Substitutions in a minibinder against adenylate kinase

The target is adenylate kinase from Cyanobacteriota.

Target sequence: MEFKQLILLGPPGIGVKEQAQALSTHWHIPHVSMGQLIRDAIAKGSAVGLEAHPYVQAGELVPDNLVMKLLRRRFEQPDVMLQGWVLDGFPRTLDQAQSLNELLLKVGQPVAKVAELKAMTGLLIDRLSAQAGPEIPISAIRRRLTHHRQEITPLLEYYRQQQQLTTINASLSFAEITQALFELFQTETGAARFIRDESELNSLLANESLLVVDCMASWCGSCKLVTPLIDQLADAYKDRANVMKIDFDANQQVPKRFGLKGMPAVMFFKGGELVETLTGVKPYQAYSAAVTRFLK

Starting binder sequence: NILKRIIRDLRKMINELENGGDIDKDKMFKQFRIFMEKYRPTLKKAYKKAKKIPGFNFYSDEESDDEEDRALQLFFRLMRLIRKLR

Predicted starting complex, target first:
Amino acid sequence: MEFKQLILLGPPGIGVKEQAQALSTHWHIPHVSMGQLIRDAIAKGSAVGLEAHPYVQAGELVPDNLVMKLLRRRFEQPDVMLQGWVLDGFPRTLDQAQSLNELLLKVGQPVAKVAELKAMTGLLIDRLSAQAGPEIPISAIRRRLTHHRQEITPLLEYYRQQQQLTTINASLSFAEITQALFELFQTETGAARFIRDESELNSLLANESLLVVDCMASWCGSCKLVTPLIDQLADAYKDRANVMKIDFDANQQVPKRFGLKGMPAVMFFKGGELVETLTGVKPYQAYSAAVTRFLK
Amino acid sequence: NILKRIIRDLRKMINELENGGDIDKDKMFKQFRIFMEKYRPTLKKAYKKAKKIPGFNFYSDEESDDEEDRALQLFFRLMRLIRKLR
């Protein structure tokens, strides 16, 4: 079962909180909502809540130092650390995104995925107008959406550069958006399976004419760049080669057996014999060219 | 046995934090990060089971005979110690 960390971003009116709650229910993982953390602190009368209350009443952003205290305390809890999480309402700025990254690193979290829910401005205006009632002018709604777009743009660029960002078409139905979000964590559009242990590896080596094995570990950041390429390779060649993954930590004898010098390492076995190892992150074409070469 | 490795590694980190004198915080956070990356799925499974047990004590200092329960209790103790490093 894959460990899920998801940051949901989106403009007001698009239903980010509702999607986060649906994912939390389906995956049985915590829903961390920044708005809810602030409201709970106010209701409890904690020091942070008392300090945050005037900002909330004024419709102003709560200062980062208060927000980070709440967030740190929540992310240090066992349910978040062990089960995964879906986060909404934070980050809203580049500085906040960097602070979250540092926090997650210190609590032993893997790199999170980020999804931006995006829809046409007209749809957002329609939804926000319906929520606000006729007293709120559309021009105020447009200004709110413009301000949000300006605020979030550097944040989206940061996550895009980190290869964390996926953009979801949120003009779709609620269920279709939820399904797209499920698919962020699915590696099996023809996805490479994990080899359970060395006994299964030996059986595959004995029985497969061409076996490709990605030796990876969950703590290996660069391995995460290779995983989607290996899943693509598995799908593209599913009738001609068996493309699989093996967890280094569960199978520590494997790197020694094949003389692997680093991670990720993609091994190509023809007739049970290792014929090539590609170490490090390679373009997809390097992997597909190797498969094509050994299929001959 | 993965549970025995988890218990061993947790005890080592706990001992360093409780008895080690000068703590290299960056080294400890790195060790904790590596530990979590390796063992989170096993600890998650233990946590889900323990949550269903009425009255399960996550903070017990007494050694449980059940390796899964003991690993989880040691993990909670380590988390408390790691929080103090900040």
């Amino acid at each position: 079962m894959e460990f899920k960390q998801l940051i949901l971003l989106g403009p007001p009116g698009i239903g980010v909180k509702e999607q986060a709650q649906a994912l939390s229910t389906h995956w049985h993982i915590p829903h961390v909502s920044m708005g809810q953390l602030i409201r709970d602190a106010i209701a409890k009368g904690s020091a942070v809540g008392l300090e945050a209350h005037p900002y909330v009443q004024a419709g102003e952003l709560v200062p980062d130092n208060l927000v980070m205290k709440l967030l740190r305390r929540r992310f240090e809890q066992p349910d978040v650390m062990l089960q995964g999480w879906v986060l909404d309402g934070f980050p809203r700025t580049l500085d906040q995104a960097q602070s979250l990254n540092e926090l997650l690193l210190k609590v032993g979290q893997p790199v999170a995925k980020v999804a931006e829910l995006k829809a046409m401005t007209g749809l957002l205006i329609d939804r926000l107008s319906a929520q606000a009632g006729p007293e709120i002018p559309i021009s105020a709604i447009r200004r709110r959406l413009t301000h949000h777009r300006q605020e979030i743009t550097p944040l989206l660029e940061y996550y895009r550069q980190q290869q964390q960002l996926t953009t979801i078409n949120a003009s779709l139905s609620f269920a279709e958006i939820t399904q797209a979000l499920f698919e962020l964590f699915q590696t099996e559009t023809g996805a490479a399976r994990f080899i359970r242990d060395e006994s299964e590896l030996n059986s595959l080596l004995a029985n497969e004419s061409l076996l490709v094995v990605d030796c990876m570990a969950s703590w290996c950041g660069s391995c995460k760049l290779v995983t989607p390429l290996i899943d693509q390779l598995a799908d593209a060649y599913k009738d001609r080669a068996n493309v699989m993954k093996i967890d280094f930590d569960a199978n520590q004898q494997v790197p020694k057996r094949f003389g692997l010098k680093g991670m990720p390492a993609v091994m190509f076995f023809k007739g049970g014999e290792l014929v090539e190892t590609l170490t490090g992150v390679k373009p997809y074409q390097a992997y597909s060219a190797a498969v094509t070469r050994f299929l001959k | 046995n993965i549970l025995k490795r988890i218990i061993r590694d947790l005890r080592k980190m706990i001992n360093e934090l409780e008895n080690g004198g000068d703590i290299d915080k960056d080294k400890m956070f790195k060790q904790f990060r590596i530990f979590m990356e390796k063992y989170r799925p096993t600890l998650k499974k233990a946590y889900k089971k323990a949550k269903k047990i009425p009255g399960f004590n996550f903070y017990s200092d007494e050694e449980s005979d059940d390796e899964e329960d003991r690993a989880l209790q040691l993990f909670f103790r380590l988390m408390r110690l790691i929080r103090k490093l900040r």

All structures and binding outcomes here are computed predictions, and none has been measured in an experiment.

Q: What does the substitution F76M in the starting binder do to the strength of the complex?

A: It is predicted to strengthen it. Position 76 lies in the binder's third helix, where phenylalanine and methionine both rest against the target's P78. Elsewhere, binder F32 now reaches target G108, and binder F75 reaches target M81. A flexible chain in place of a rigid ring may let the surrounding side chains settle closer. This candidate becomes the template, the best design so far and the one on which new substitutions are made and judged.

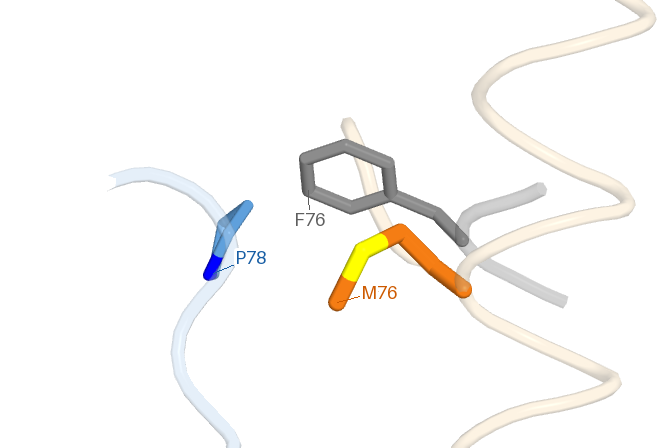
Binder substitution F76M beside target P78, with the old side chain in gray, the new one in orange and the target in blue. Dashes in these pictures mark polar contacts in a single prediction; the text counts only contacts that most of the models share.

Q: With K44V in the template, is binding to the target increased, decreased or unchanged?

A: Predicted binding is decreased. K44, in the binder's second helix, lies along the target's L82 and Q83. Valine touches only L82, and binder R40 loses its own contact with that leucine. Valine is short and branches next to the backbone, so it probably offers less reach and less support for the helix. The template keeps K44.

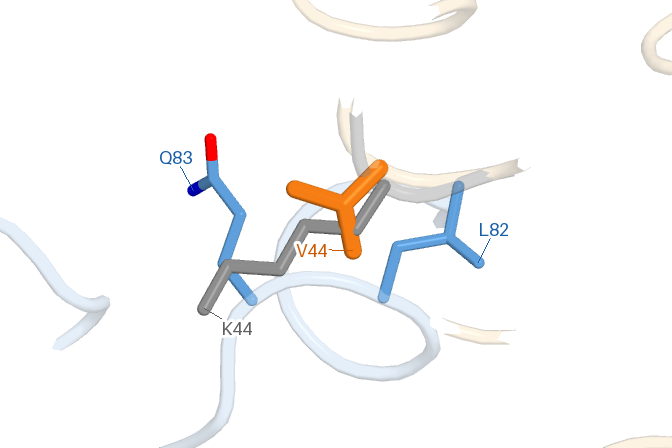
Binder substitution K44V with target residues L82 and Q83.

Q: Could M79F give the binder a tighter hold on the target?

A: No, the modelled hold stays similar. M79, in the binder's third helix, touches target M81, and phenylalanine extends this to target E76 and V107. Binder Y59 also gains a hydrogen bond to target Q77, and binder M76 meets target M81, while binder F32 loses it. The larger ring seems to redistribute the packing without improving it, so M79 stays.

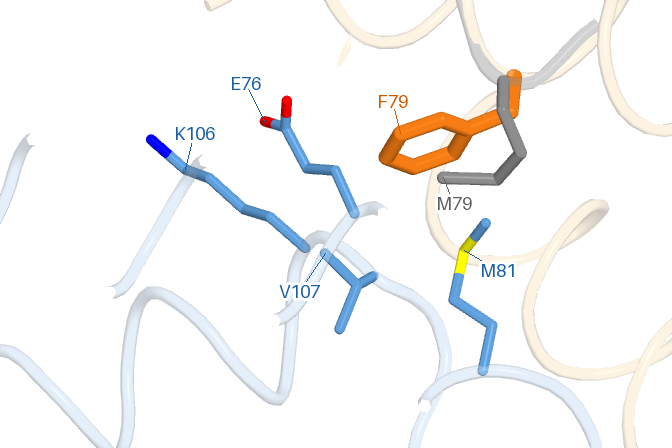
M79F with target E76, M81, K106 and V107, the old binder laid onto the new pose.

Q: What does R40P in the binder do to the strength of the complex?

A: It greatly weakens the predicted complex. From the binder's second helix, R40 lies against target F3 and L82 and forms hydrogen bonds to the backbone of target M81 and G108. With proline, the binder cannot be placed reliably on the target, so there are no new contacts to interpret. Proline cannot donate those hydrogen bonds and tends to disrupt a helix, and either effect could contribute. R40 is retained.

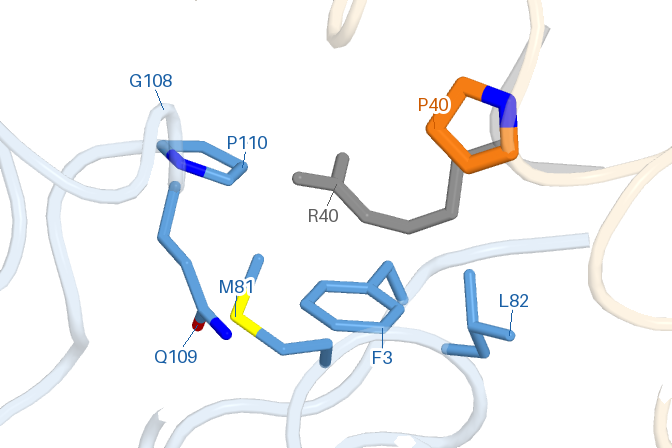
Binder substitution R40P with target F3, M81, L82, G108, Q109 and P110.

Q: Does K44I in the binder leave binding increased, decreased or unchanged?

A: Decreased, and by a large margin in the prediction. Like valine, isoleucine keeps target L82, gives up target Q83 and costs binder R40 its contact with L82. Binder F75 also comes away from target M81. Branching next to the backbone again appears to suit this helix position poorly, though the contacts only partly explain the size of the drop. The template is unchanged.

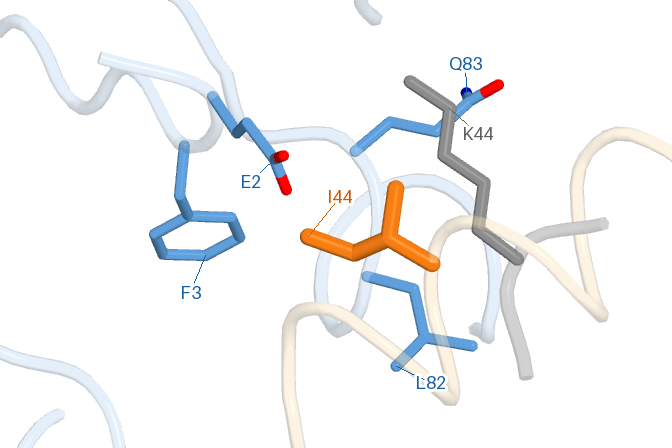
Binder substitution K44I with target E2, F3, L82 and Q83.

Q: Could R86L give the binder a tighter hold on the target?

A: Yes, a tighter hold is predicted. R86, in the loop that ends the binder, forms a salt bridge with target E76 but also presses against target R72, bringing like charges together. Leucine rests against target K106 instead. Relief from repulsion, together with nonpolar packing along the lysine's chain, plausibly outweighs the lost salt bridge. The template now carries F76M and R86L.

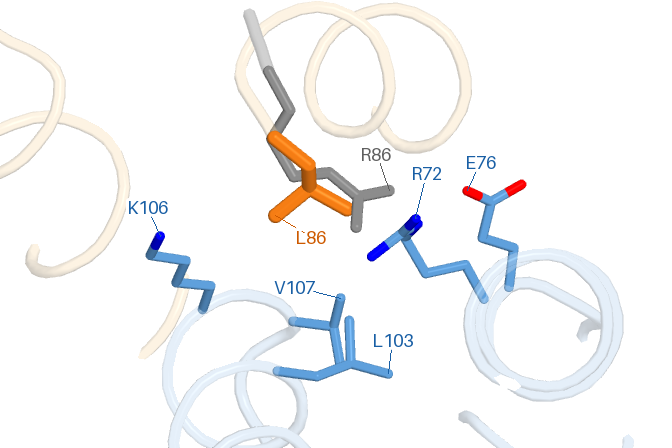
Binder substitution R86L with target R72, E76, L103, K106 and V107.

Q: What does Y47R in the binder do to the strength of the complex?

A: It is predicted to weaken it severely. Y47, in the binder's second helix, spreads its ring over target P78, D79, L82 and Q83. Arginine still touches P78, D79 and L82 and makes a hydrogen bond to Q83. However, binder K51 loses its hydrogen bond to that glutamine, and binder M79 loses contact with target E76. A flexible, charged chain is probably a poor replacement for a broad ring over proline and leucine. Y47 stays.

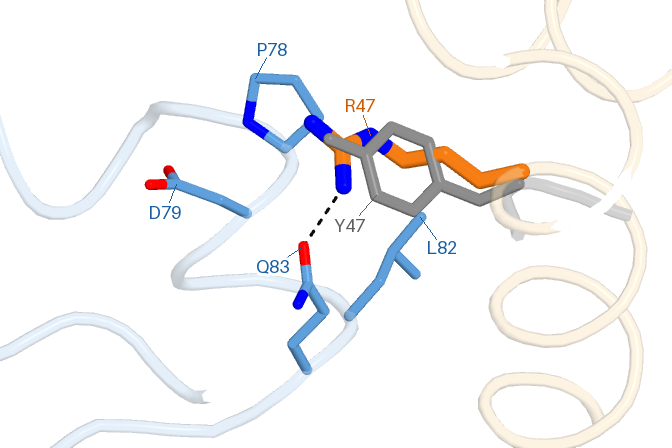
Y47R with target P78, D79, L82 and Q83, the old binder superimposed on the new pose.

Q: Is binding increased, decreased or unchanged by F29R in the binder?

A: Computed binding is decreased. F29, in the binder's second helix, leans on target K106, which arginine only grazes. Binder M36 also loses target G108, and binder L86 loses target K106. A ring can lie along the hydrocarbon part of a lysine, whereas another positive charge is likely to be repelled. The template keeps F29.

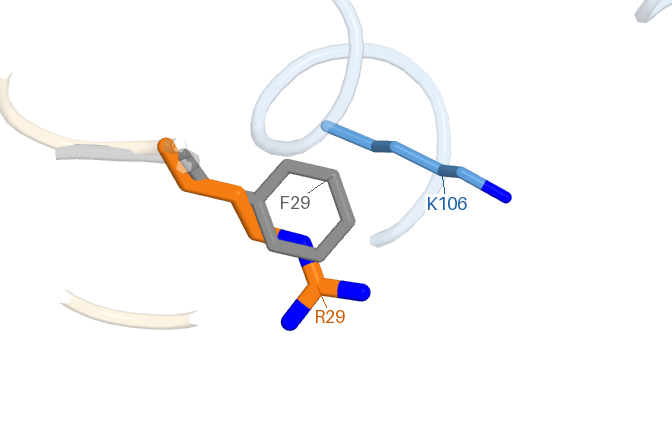
Binder substitution F29R beside target K106.

Q: Could K44R tighten the binder's hold on the target?

A: No, the expected hold is about the same. Arginine preserves the lysine's contacts with target L82 and Q83 and adds a hydrogen bond to the backbone of target E2. A long, positive side chain seems to serve here where valine and isoleucine do not, but the added bond brings no clear benefit. This candidate is not carried forward.

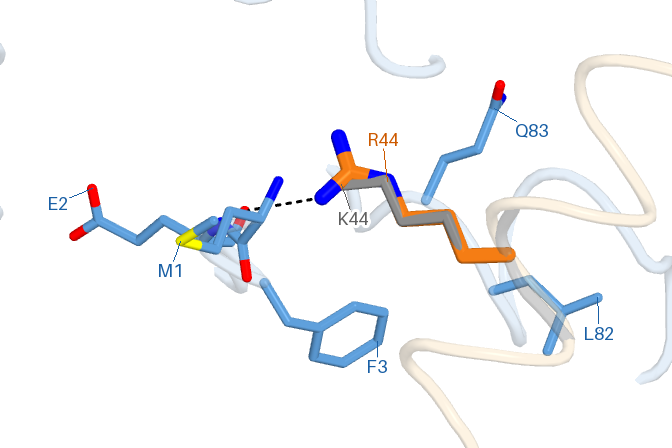
K44R with target M1, E2, F3, L82 and Q83, the old binder laid onto the new pose.

Q: What does K51Y in the binder do to the strength of the complex?

A: It weakens the modelled complex. K51, in the binder's second helix, donates a hydrogen bond to target Q83, while tyrosine finds no lasting contact with the target. Tyrosine can form hydrogen bonds too, but its stiff ring may be unable to put the hydroxyl where the lysine's tip reaches. K51 remains.

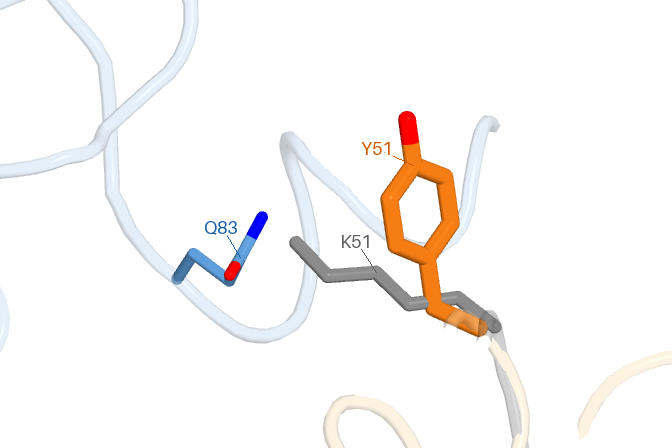
Binder substitution K51Y beside target Q83.

Q: With F75L in the binder, is binding increased, decreased or unchanged?

A: Predicted binding is increased. At this site in the binder's third helix, leucine touches target M81 and L82 just as phenylalanine does. Around it, binder loop residue F58 gains target P78 and binder M76 gains target M81, while binder F32 loses M81. The smaller nonpolar side chain may cover the same patch while letting its neighbours approach. F75L joins F76M and R86L in the template.

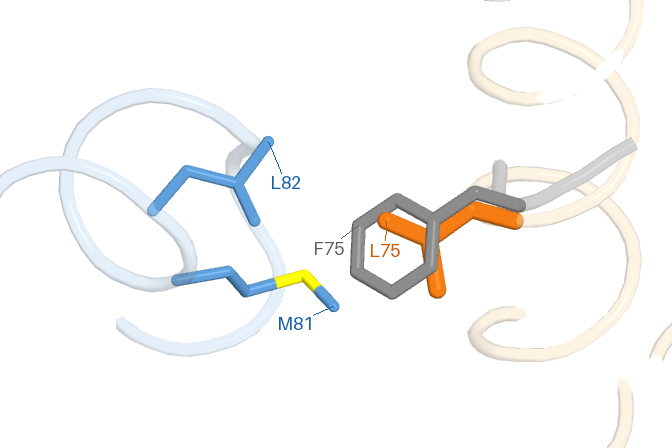
Binder substitution F75L with target M81 and L82.

Q: Could K44R give the binder a tighter hold now that the template carries L75?

A: No, the predicted hold again stays similar. In this setting, lysine and arginine each touch only target L82. Binder P41 picks up a contact with target N207, to no notable effect. The two long, positive residues appear interchangeable, and the template keeps K44.

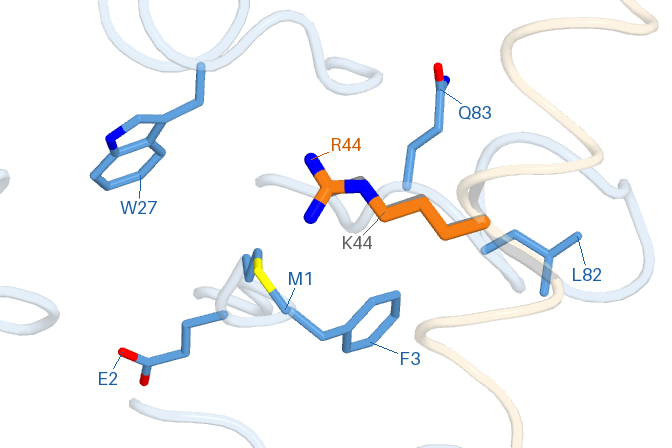
K44R with target M1, E2, F3, W27, L82 and Q83, the old binder superimposed on the new pose.

Q: What does F29Y in the binder do to the strength of the complex?

A: Nothing notable is predicted. Tyrosine lies against target K106 as phenylalanine does. Together with the arginine result, this suggests that an uncharged ring suits the site and that the hydroxyl adds little. F29 stays.

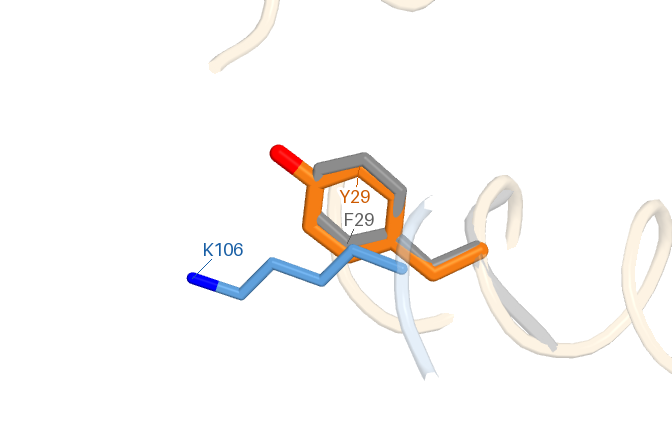
F29Y beside target K106, the old binder laid onto the new pose.

Q: Does L75Y in the binder leave binding increased, decreased or unchanged?

A: Computed binding is sharply decreased. Leucine touches target M81 and L82, but tyrosine keeps only L82. The binder's F32, F58 and M76 lose the target's G108, P78 and M81 respectively, although binder L86 gains target L103. Since leucine also outranks phenylalanine here, the likely trouble is a bulky ring, compounded by a polar hydroxyl on a nonpolar patch. The template keeps L75.

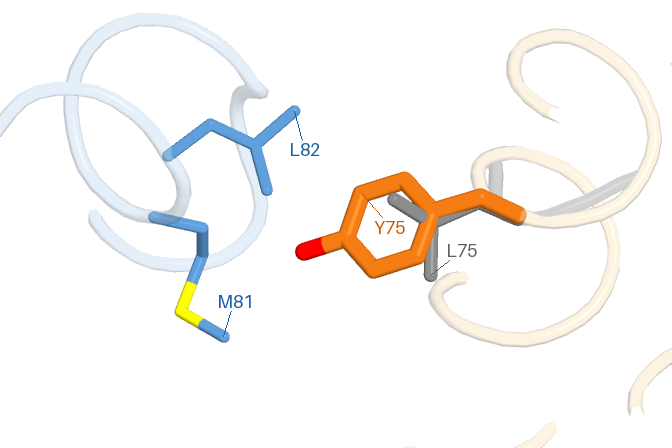
L75Y with target M81 and L82, the old binder superimposed on the new pose.

The best design overall carries F75L, F76M and R86L. Its predicted binding ranks far above that of the starting binder, and its interface is modelled with confidence.

Final binder sequence: NILKRIIRDLRKMINELENGGDIDKDKMFKQFRIFMEKYRPTLKKAYKKAKKIPGFNFYSDEESDDEEDRALQLLMRLMRLIRKLL

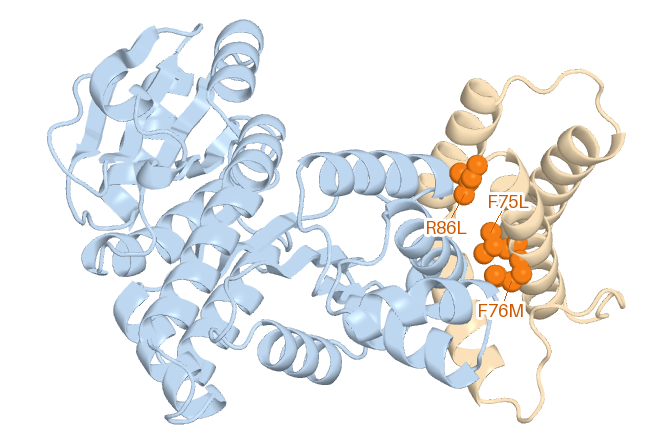
The whole final complex, with the target in pale blue, the binder in pale orange and the side chains that differ from the start as orange spheres.

The predictions favor a binder whose second and third helices cover the target's P78, M81 and L82 and the nearby stretch from L105 to G108. On the binder's second helix, they favor arginine at 40 to bond with the target backbone, tyrosine at 47 for broad packing, and lysine at 51 to reach target Q83. Binder position 44 suits a long lysine or arginine, and position 29 suits phenylalanine or tyrosine against target K106.

On the binder's third helix, the predictions prefer leucine at 75 and methionine at 76 to the aromatic residues tried there, while 79 accepts methionine or phenylalanine. At the binder's end, near target R72 and K106, they prefer leucine at 86 to arginine. The binder residues they disfavor are proline at 40, valine or isoleucine at 44, arginine at 29 or 47, and tyrosine at 51 or 75.